The target is the bacterial chaperone NapD.

Target sequence: MAIAGLLVHTLEEHLEDVEKQIKGMPEMTTYGKHQDQYVVVVAEAPSDQMEERVDHIKELEGVLTIYTTYVTIEDEI

Starting nanobody, numbered sequentially along its chain: QVQLQESGGGLVMTGGSLRLSCAVSGRTLSIGNYAWFRQAPGKEREFVSGMEVLGGNTYSADSVKDRFTISRDKTKNTVYLQMNSLKPEDTAVYYCAAAKFGLLGLLLEEEGYDYWGQGTQVTVSS

Structure prediction before any mutation:
């Protein structure tokens, strides 16, 4: 399993909708909004699936990009 | 466990192009950052180009940003550096690097990378 800290950069008018959609993703936990343009997210998923899960967020309407604040792997198999 | 092997270096004329490859073997850190660094004779090793796997952002040193492009093939587990419009000052040993951990602020620094290849020589002649 891997853990990633993400700042999801959104258009301001899409911020609430993006947060709501991310809350619906089982691998994602939201920790509020930052500067009215970022959703603070912690993702936990198998390391070989994490990129696909994050890509789903990037494809949401209004998402400009995603910055990774940290990445760690709790364990590897 | 993670091993990096660079290839694609060689001798090329000024203005030419090369594509470097970095084969990633072992258990892949698919979410870790990748970068290319280079070391010219008599100089310190320097950042060339890097990528955040999550989110897809890429970064390049100012000296190469219009000429070099980092990319990745997920299915081949390979990172590339496309080098165009090569100049004699690009002559160096090029190293591929991968991060097990990612921290904001370390993407351009050697300390941000845990695994390193052995390097491949690029020589650009006049």
């Amino acid at each position: 399993m891997a853990i990633a800290g993400l700042l999801v950069h959104t258009l301001e008018e899409h911020l609430e909708d993006v947060e709501k959609q991310i809350k619906g993703m089982p691998e994602m936990t939201t920790y509020g909004k930052h500067q009215d343009q970022y959703v603070v997210v912690v993702a936990e998923a198998p390391s070989d699936q994490m990129e696909e899960r994050v890509d789903h967020i990037k494809e949401l309407e209004g998402v400009l990009t995603i910055y990774t604040t940290y990445v760690t792997i709790e364990d590897e198999i | 466990q993670v091993q990096l092997q660079e290839s694609g270096g060689g001798l090329v004329m000024t203005g030419g192009s090369l594509r470097l490859s970095c084969a990633v073997s072992g258990r892949t850190l698919s979410i870790g950052n990748y970068a290319w660094f280079r070391q010219a004779p008599g100089k310190e090793r320097e950042f060339v180009s890097g990528m955040e796997v999550l989110g897809g952002n890429t970064y390049s040193a100012d000296s190469v940003k219009d000429r070099f492009t980092i990319s990745r093939d997920k299915t081949k587990n390979t990172v590339y550096l496309q080098m165009n419009s090569l100049k004699p000052e690009d002559t160096a040993v090029y190293y591929c690097a991968a991060a097990k951990f990612g921290l904001l602020g370390l993407l351009l620094e050697e300390e941000g990378y845990d695994y390193w290849g052995q390097g491949t020589q690029v020589t650009v002649s006049s």

All structures and binding outcomes here are computed, and none has been measured.

The first variant combines Glu52Gln in CDR2 with Phe101Asp in CDR3 and is predicted to improve binding. Glu52 only grazed the target strand from Ile66 to Thr68, whereas the neutral Gln52 packs against Thr68 and hydrogen-bonds to its backbone, plausibly because an amide can donate a hydrogen bond. Asp101 rests on target Thr72, as the phenylalanine did. Both substitutions are carried forward.

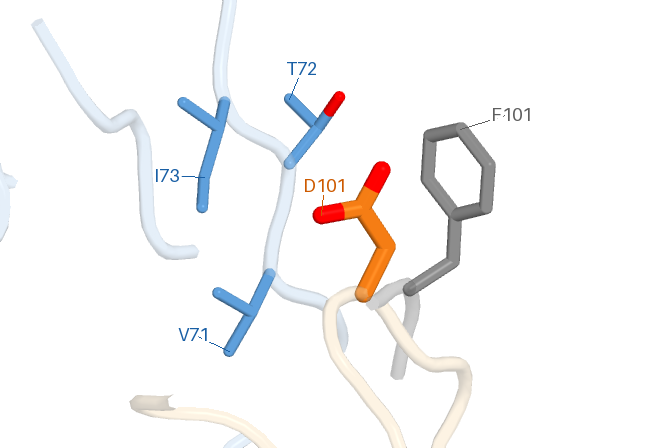
Phe101Asp beside target Val71, Thr72 and Ile73, with the old side chain gray, the new one orange and the target blue. Each close-up shows one of several predicted models, with close polar atoms joined by dashes; only those that persist from model to model count as bonds in the text.

With Leu108Arg in CDR3, predicted affinity increases. Neither side chain holds a steady contact with the target, so any effect is probably indirect, although binder Leu54 now also packs on target Val71. This variant becomes the running best.

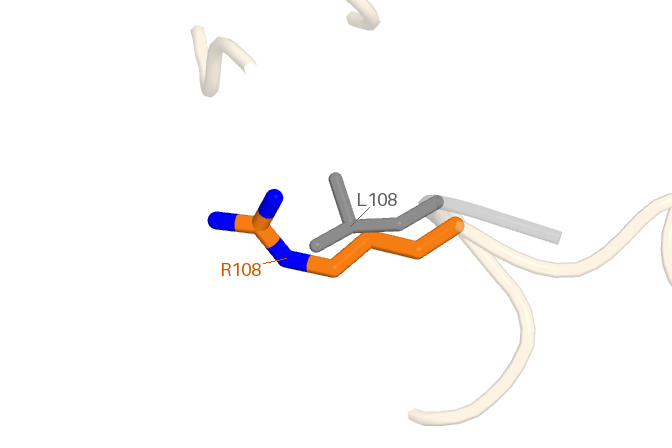
Leu108Arg, with no target residue near enough to be drawn.

Leu54Pro in CDR2 with Leu103Ala in CDR3 is predicted to impair binding severely. Leu54 bridges the target's helix (Met50, Glu51, Val54) and strand (Thr68, Val71). Proline keeps the backbone hydrogen bond to Thr68 but packs only on Met50 and Val54, while Ala103 loses the leucine's packing on target Tyr70. Both changes remove hydrophobic surface, and either could be responsible.

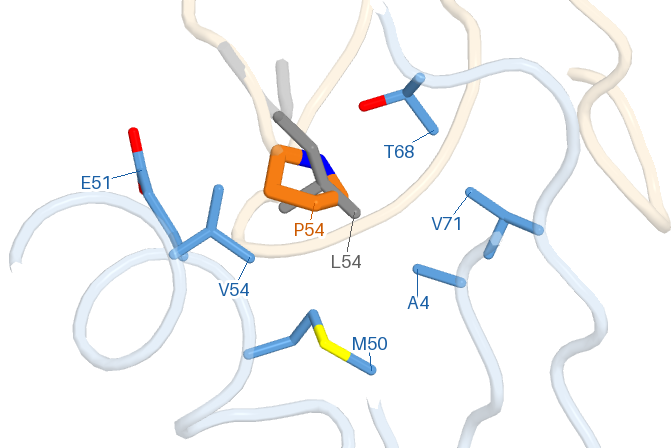
Leu54Pro among target Met50, Glu51, Val54, Thr68 and Val71.

Gly32Ser in CDR1, paired with the reversion Gln52Glu, strongly underperforms in silico. Glu52 gives up the hydrogen bond and packing at target Thr68, and Ser32 lacks even the glycine's faint contact with target Val71. Binder Leu54 also loses both strand residues, suggesting that the loop sits less well.

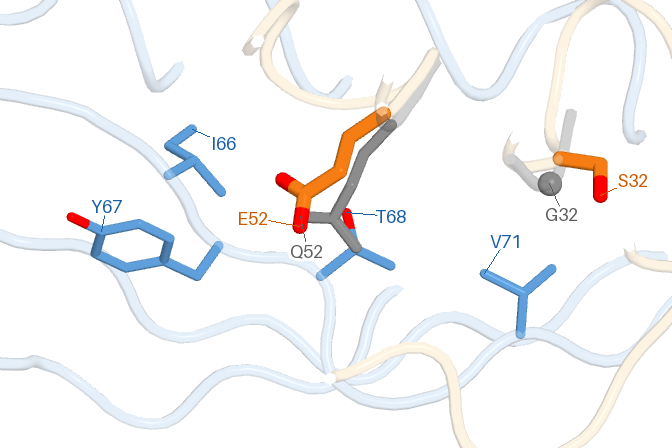
Gln52Glu and Gly32Ser near target Ile66, Tyr67, Thr68 and Val71.

Gln52Ile with Leu54Tyr is predicted to be highly deleterious. The complex cannot be modelled with confidence, so there are no new contacts to interpret. Changing both CDR2 residues that hold target Thr68 may disturb the fit.

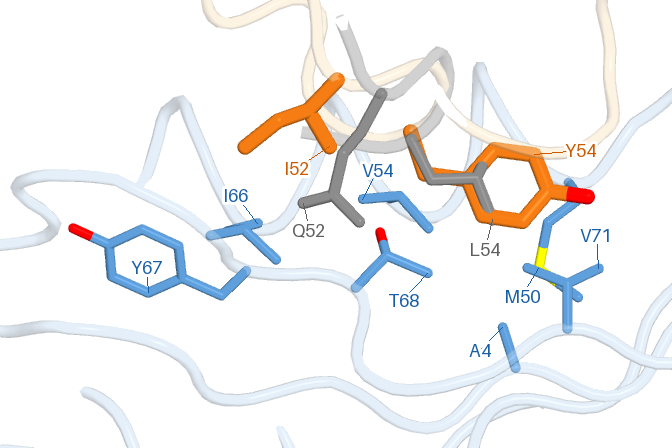
Leu54Tyr and Gln52Ile near target Met50, Val54, Tyr67, Thr68 and Val71.

Predicted affinity decreases with Leu29Val in CDR1 and Gly102Leu in CDR3. The shorter Val29 leaves target Asp48. Leu102 keeps the glycine's backbone pairing with target Val71 and adds packing on Thr68, Tyr70 and Val71. However, binder Leu54 loses Val71, and Asp101 loses the hydrogen bond it makes to the target's Ile73 backbone in the running best. The new side chain may displace its neighbours.

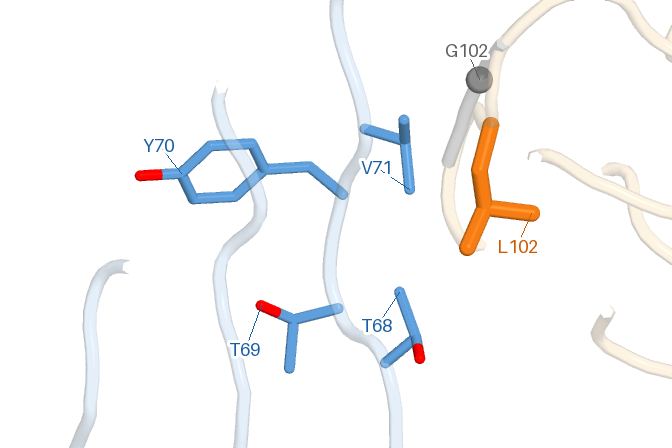
Gly102Leu against target Thr68, Thr69, Tyr70 and Val71.

On its own, Tyr59Gln in CDR2 is predicted to be very harmful. Tyr59 only brushes target Tyr67, and glutamine makes no steady contact. The salt bridge from framework Lys74 to target Asp55 also disappears. So faint a contact hardly explains so large a loss, and the tyrosine may instead help support the loop.

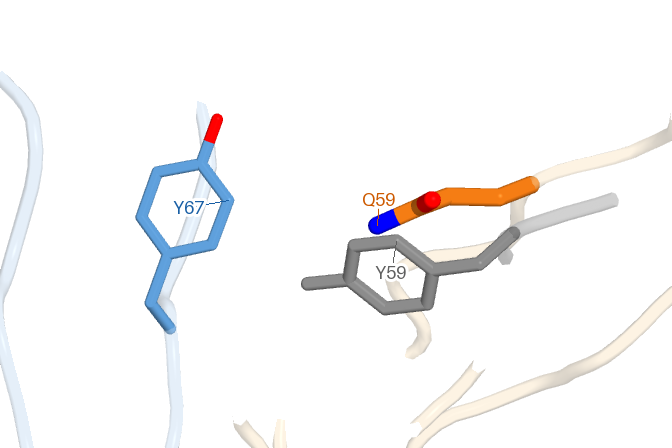
Tyr59Gln beside target Tyr67.

The variant carrying Tyr59Phe and, in CDR3, Leu104Ser underperforms in silico. Phe59 loses the light touch on target Tyr67. Ser104 preserves the leucine's backbone pairing and packing with target Thr69 and adds a hydrogen bond to that backbone. This gain may be outweighed elsewhere, as binder Leu54 loses its strand packing and Asp101 its bond to target Ile73.

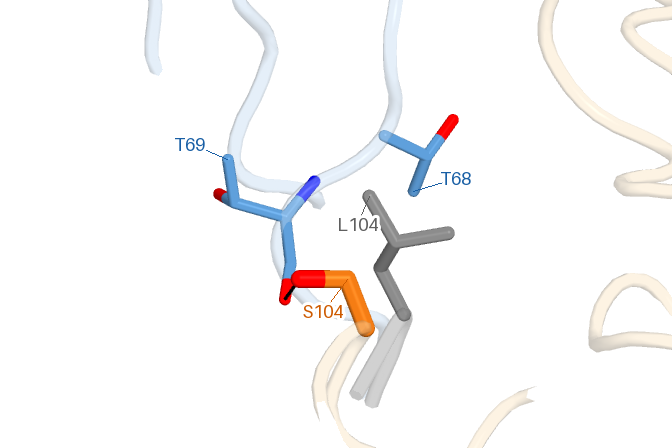
Leu104Ser beside target Thr68 and Thr69.

For Gly32Asn with Asp101Ser, predicted affinity decreases sharply. Asp101 packs along target Val71, Thr72 and Ile73 and bonds to the Ile73 backbone, whereas the shorter serine just skims Val71. Asn32 settles on Val71, but binder Ile31 loses both that residue and target Met50, so a polar group may be supplanting a better hydrophobic contact.

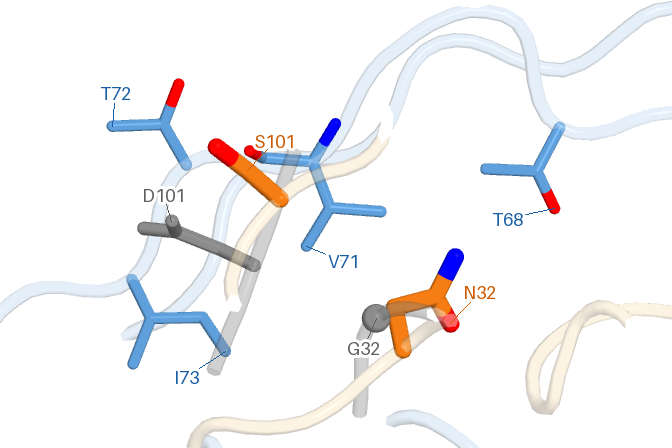
Asp101Ser and Gly32Asn near target Thr68, Val71, Thr72 and Ile73.

Ile31Lys in CDR1 together with Gly102Met is predicted to impair binding greatly. Lys31 retains target Ser47 and Ile73 but not Met50 or Val71, a nonpolar patch that probably suits a charge poorly. Met102 spreads along the target strand from Thr68 to Val71, while binder Asn57 loses its hydrogen bonds to target Thr65 and the Ile66 backbone.

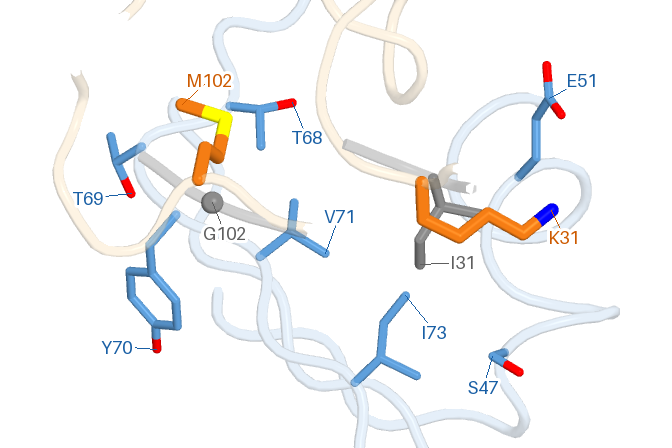
Ile31Lys and Gly102Met near target Ser47, Glu51, Thr68 to Val71, and Ile73.

Leu29Ile with Leu54Tyr is predicted to be deleterious. Ile29 loses target Asp48. Tyr54 reaches target Ala2 and hydrogen-bonds to the Ser47 backbone, but gives up packing on Val54 and Thr68. Binder Ile31 also loses Met50 and Val71, suggesting that the ring intrudes on the patch it shares with position 54.

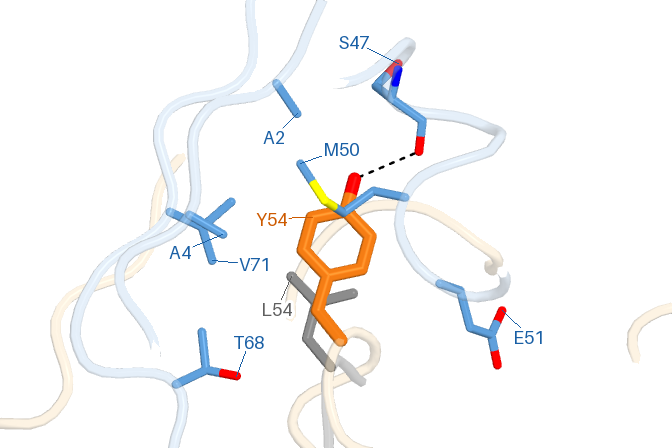
Leu54Tyr among target Ala2, Ser47, Met50, Glu51, Thr68 and Val71.

Leu29Gln with Gly102Val underperforms by a wide margin in silico. Gln29 trades packing on target Asp48 for glancing contacts with Ser47 and Ile73. Val102 packs on target Thr68 but loses the backbone pairing with Val71, perhaps because a side chain branched so near the backbone crowds the strand edge.

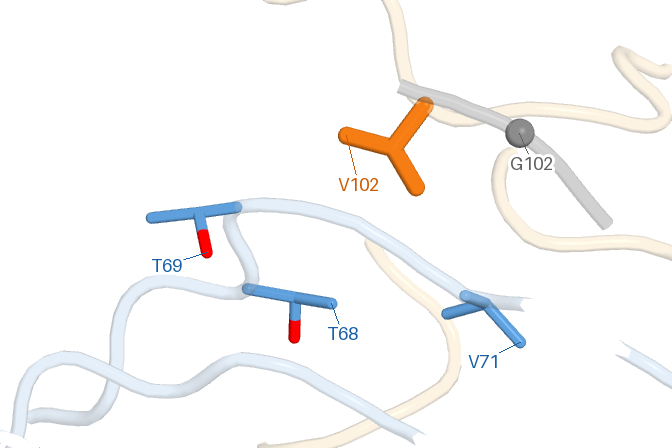
Gly102Val beside target Thr68, Thr69 and Val71.

Gly32Phe with Asn57Arg in CDR2 is predicted to be neutral. Phe32 covers target Ala2, Ser47, Met50, Val71 and Ile73, while binder Ile31 loses Met50 and Val71. Arg57 still packs on target Tyr67 but lacks the asparagine's hydrogen bonds to Thr65 and Ile66. Gains and losses may cancel, and the running best stays.

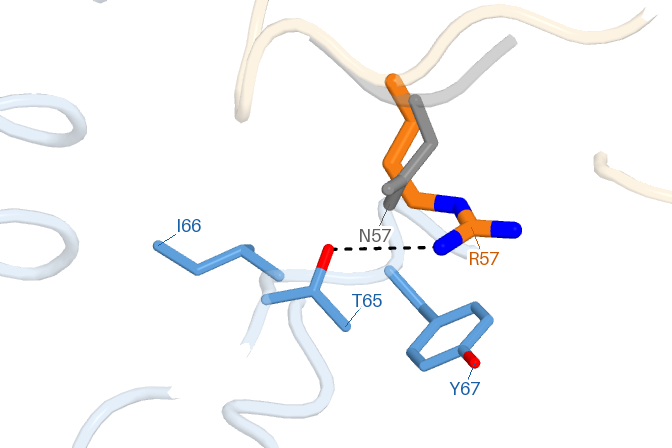
Asn57Arg beside target Thr65, Ile66 and Tyr67.

Ile31Gly with Lys100Gly in CDR3 is predicted to be harmful. Without a side chain, position 31 no longer packs on target Ser47, Met50, Val71 or Ile73, and Gly100 loses the lysine's slight contact with Ile73. Binder Leu104 gains target Thr68 and Val71, apparently without making up the loss.

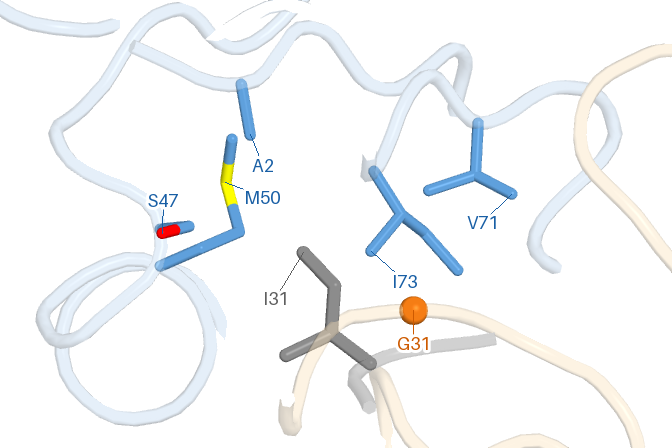
Ile31Gly near target Ala2, Ser47, Met50, Val71 and Ile73.

The single reversion Asp101Phe is predicted to impair binding. Phenylalanine keeps only target Thr72, losing the packing on Val71 and Ile73 and the hydrogen bond to the Ile73 backbone. This isolates aspartate as the preferred residue of the two, probably because its carboxylate can accept a bond from the backbone NH.

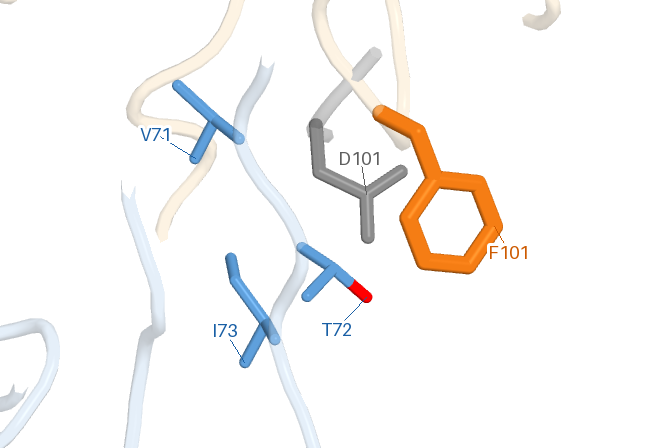
Asp101Phe beside target Val71, Thr72 and Ile73.

Predicted affinity decreases when Tyr59Phe is paired with Gly102Ser. Phe59 again misses target Tyr67, and Ser102 keeps the backbone pairing with target Val71 without adding anything. Binder Leu54 loses target Thr68 and Val71, as in the earlier Phe59 variant, so the missing hydroxyl may share the blame.

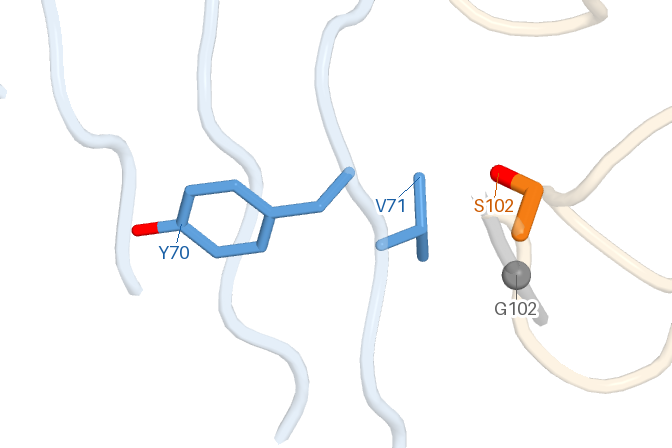
Gly102Ser beside target Tyr70 and Val71.

Ile31Met with Asp101Thr underperforms in silico. Met31 keeps all the isoleucine's partners and adds target Ala2. Thr101 packs on target Thr72 and Ile73 but loses Val71 and the hydrogen bond to Ile73. Position 101 is the likelier cause, though this pair cannot establish that.

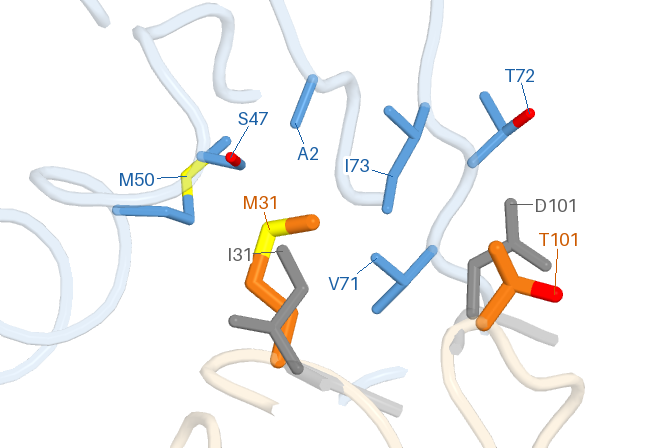
Ile31Met and Asp101Thr near target Ala2, Ser47, Met50 and Val71 to Ile73.

Gln52Thr with Val53Leu, both in CDR2, is predicted to be beneficial. Thr52 only grazes target Thr68, without the glutamine's hydrogen bond, and Leu53 packs on target Glu51 as valine did. Binder Ile31 loses target Met50, and Leu103 loses Tyr70. The contacts do not explain the gain, but they suggest that the Gln52 hydrogen bond is dispensable. Both substitutions are kept.

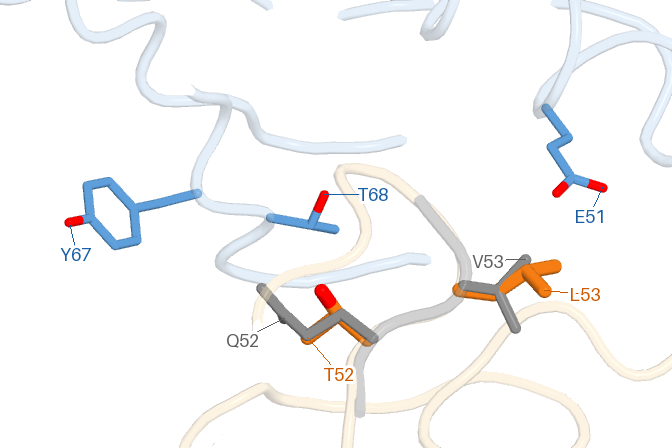
Gln52Thr and Val53Leu near target Glu51, Tyr67 and Thr68.

This variant is the best overall, differing from the start by Glu52Thr, Val53Leu, Phe101Asp and Leu108Arg. It far outperforms the starting nanobody in silico, with moderate confidence in the modelled interface.

Final sequence: QVQLQESGGGLVMTGGSLRLSCAVSGRTLSIGNYAWFRQAPGKEREFVSGMTLLGGNTYSADSVKDRFTISRDKTKNTVYLQMNSLKPEDTAVYYCAAAKDGLLGLLREEEGYDYWGQGTQVTVSS

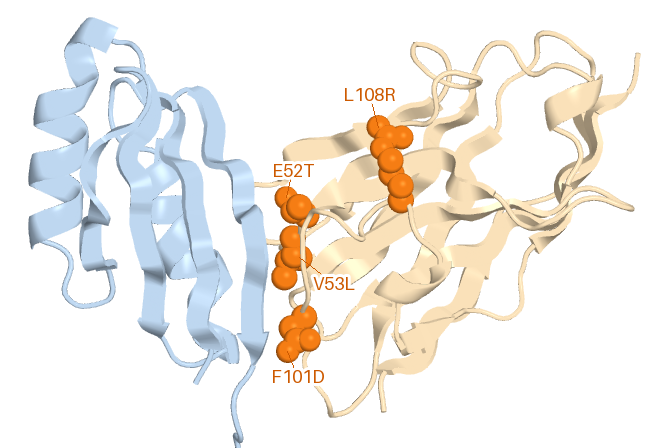
The final complex, with the target pale blue, the binder pale orange and the side chains that differ from the start as orange spheres.

Against NapD, the predictions favor a binder that pairs with the strand from Thr65 to Ile73 and covers the nonpolar patch between it and the helix. In CDR3, the backbones of Gly102 and Leu104 bond to target Val71 and Thr69, while Asp101 accepts a hydrogen bond from Ile73. Medium-sized aliphatic side chains suit the patch, with binder Leu54 on target Met50, Val54, Thr68 and Val71, and Ile31 on Val71 and Ile73. Along the helix, binder Leu29 and Leu53 pack on target Asp48 and Glu51, and framework Arg72 and Lys74 form salt bridges with Glu51 and Asp55, although these bridges were never tested directly. The favored design also has a neutral polar residue at 52, Asn57 bonding to target Thr65 and Ile66, and Tyr59 and Arg108, both of which seem to act indirectly.

The clearest substitutions to avoid are Tyr59Gln and Asp101Phe, each predicted to be harmful alone. Paired substitutions argue less firmly against any side chain at 102, proline or tyrosine at 54, lysine or glycine at 31, and replacing Leu29. In these models, added contacts seldom help when they come at the expense of those made by Ile31, Leu54 or Asp101.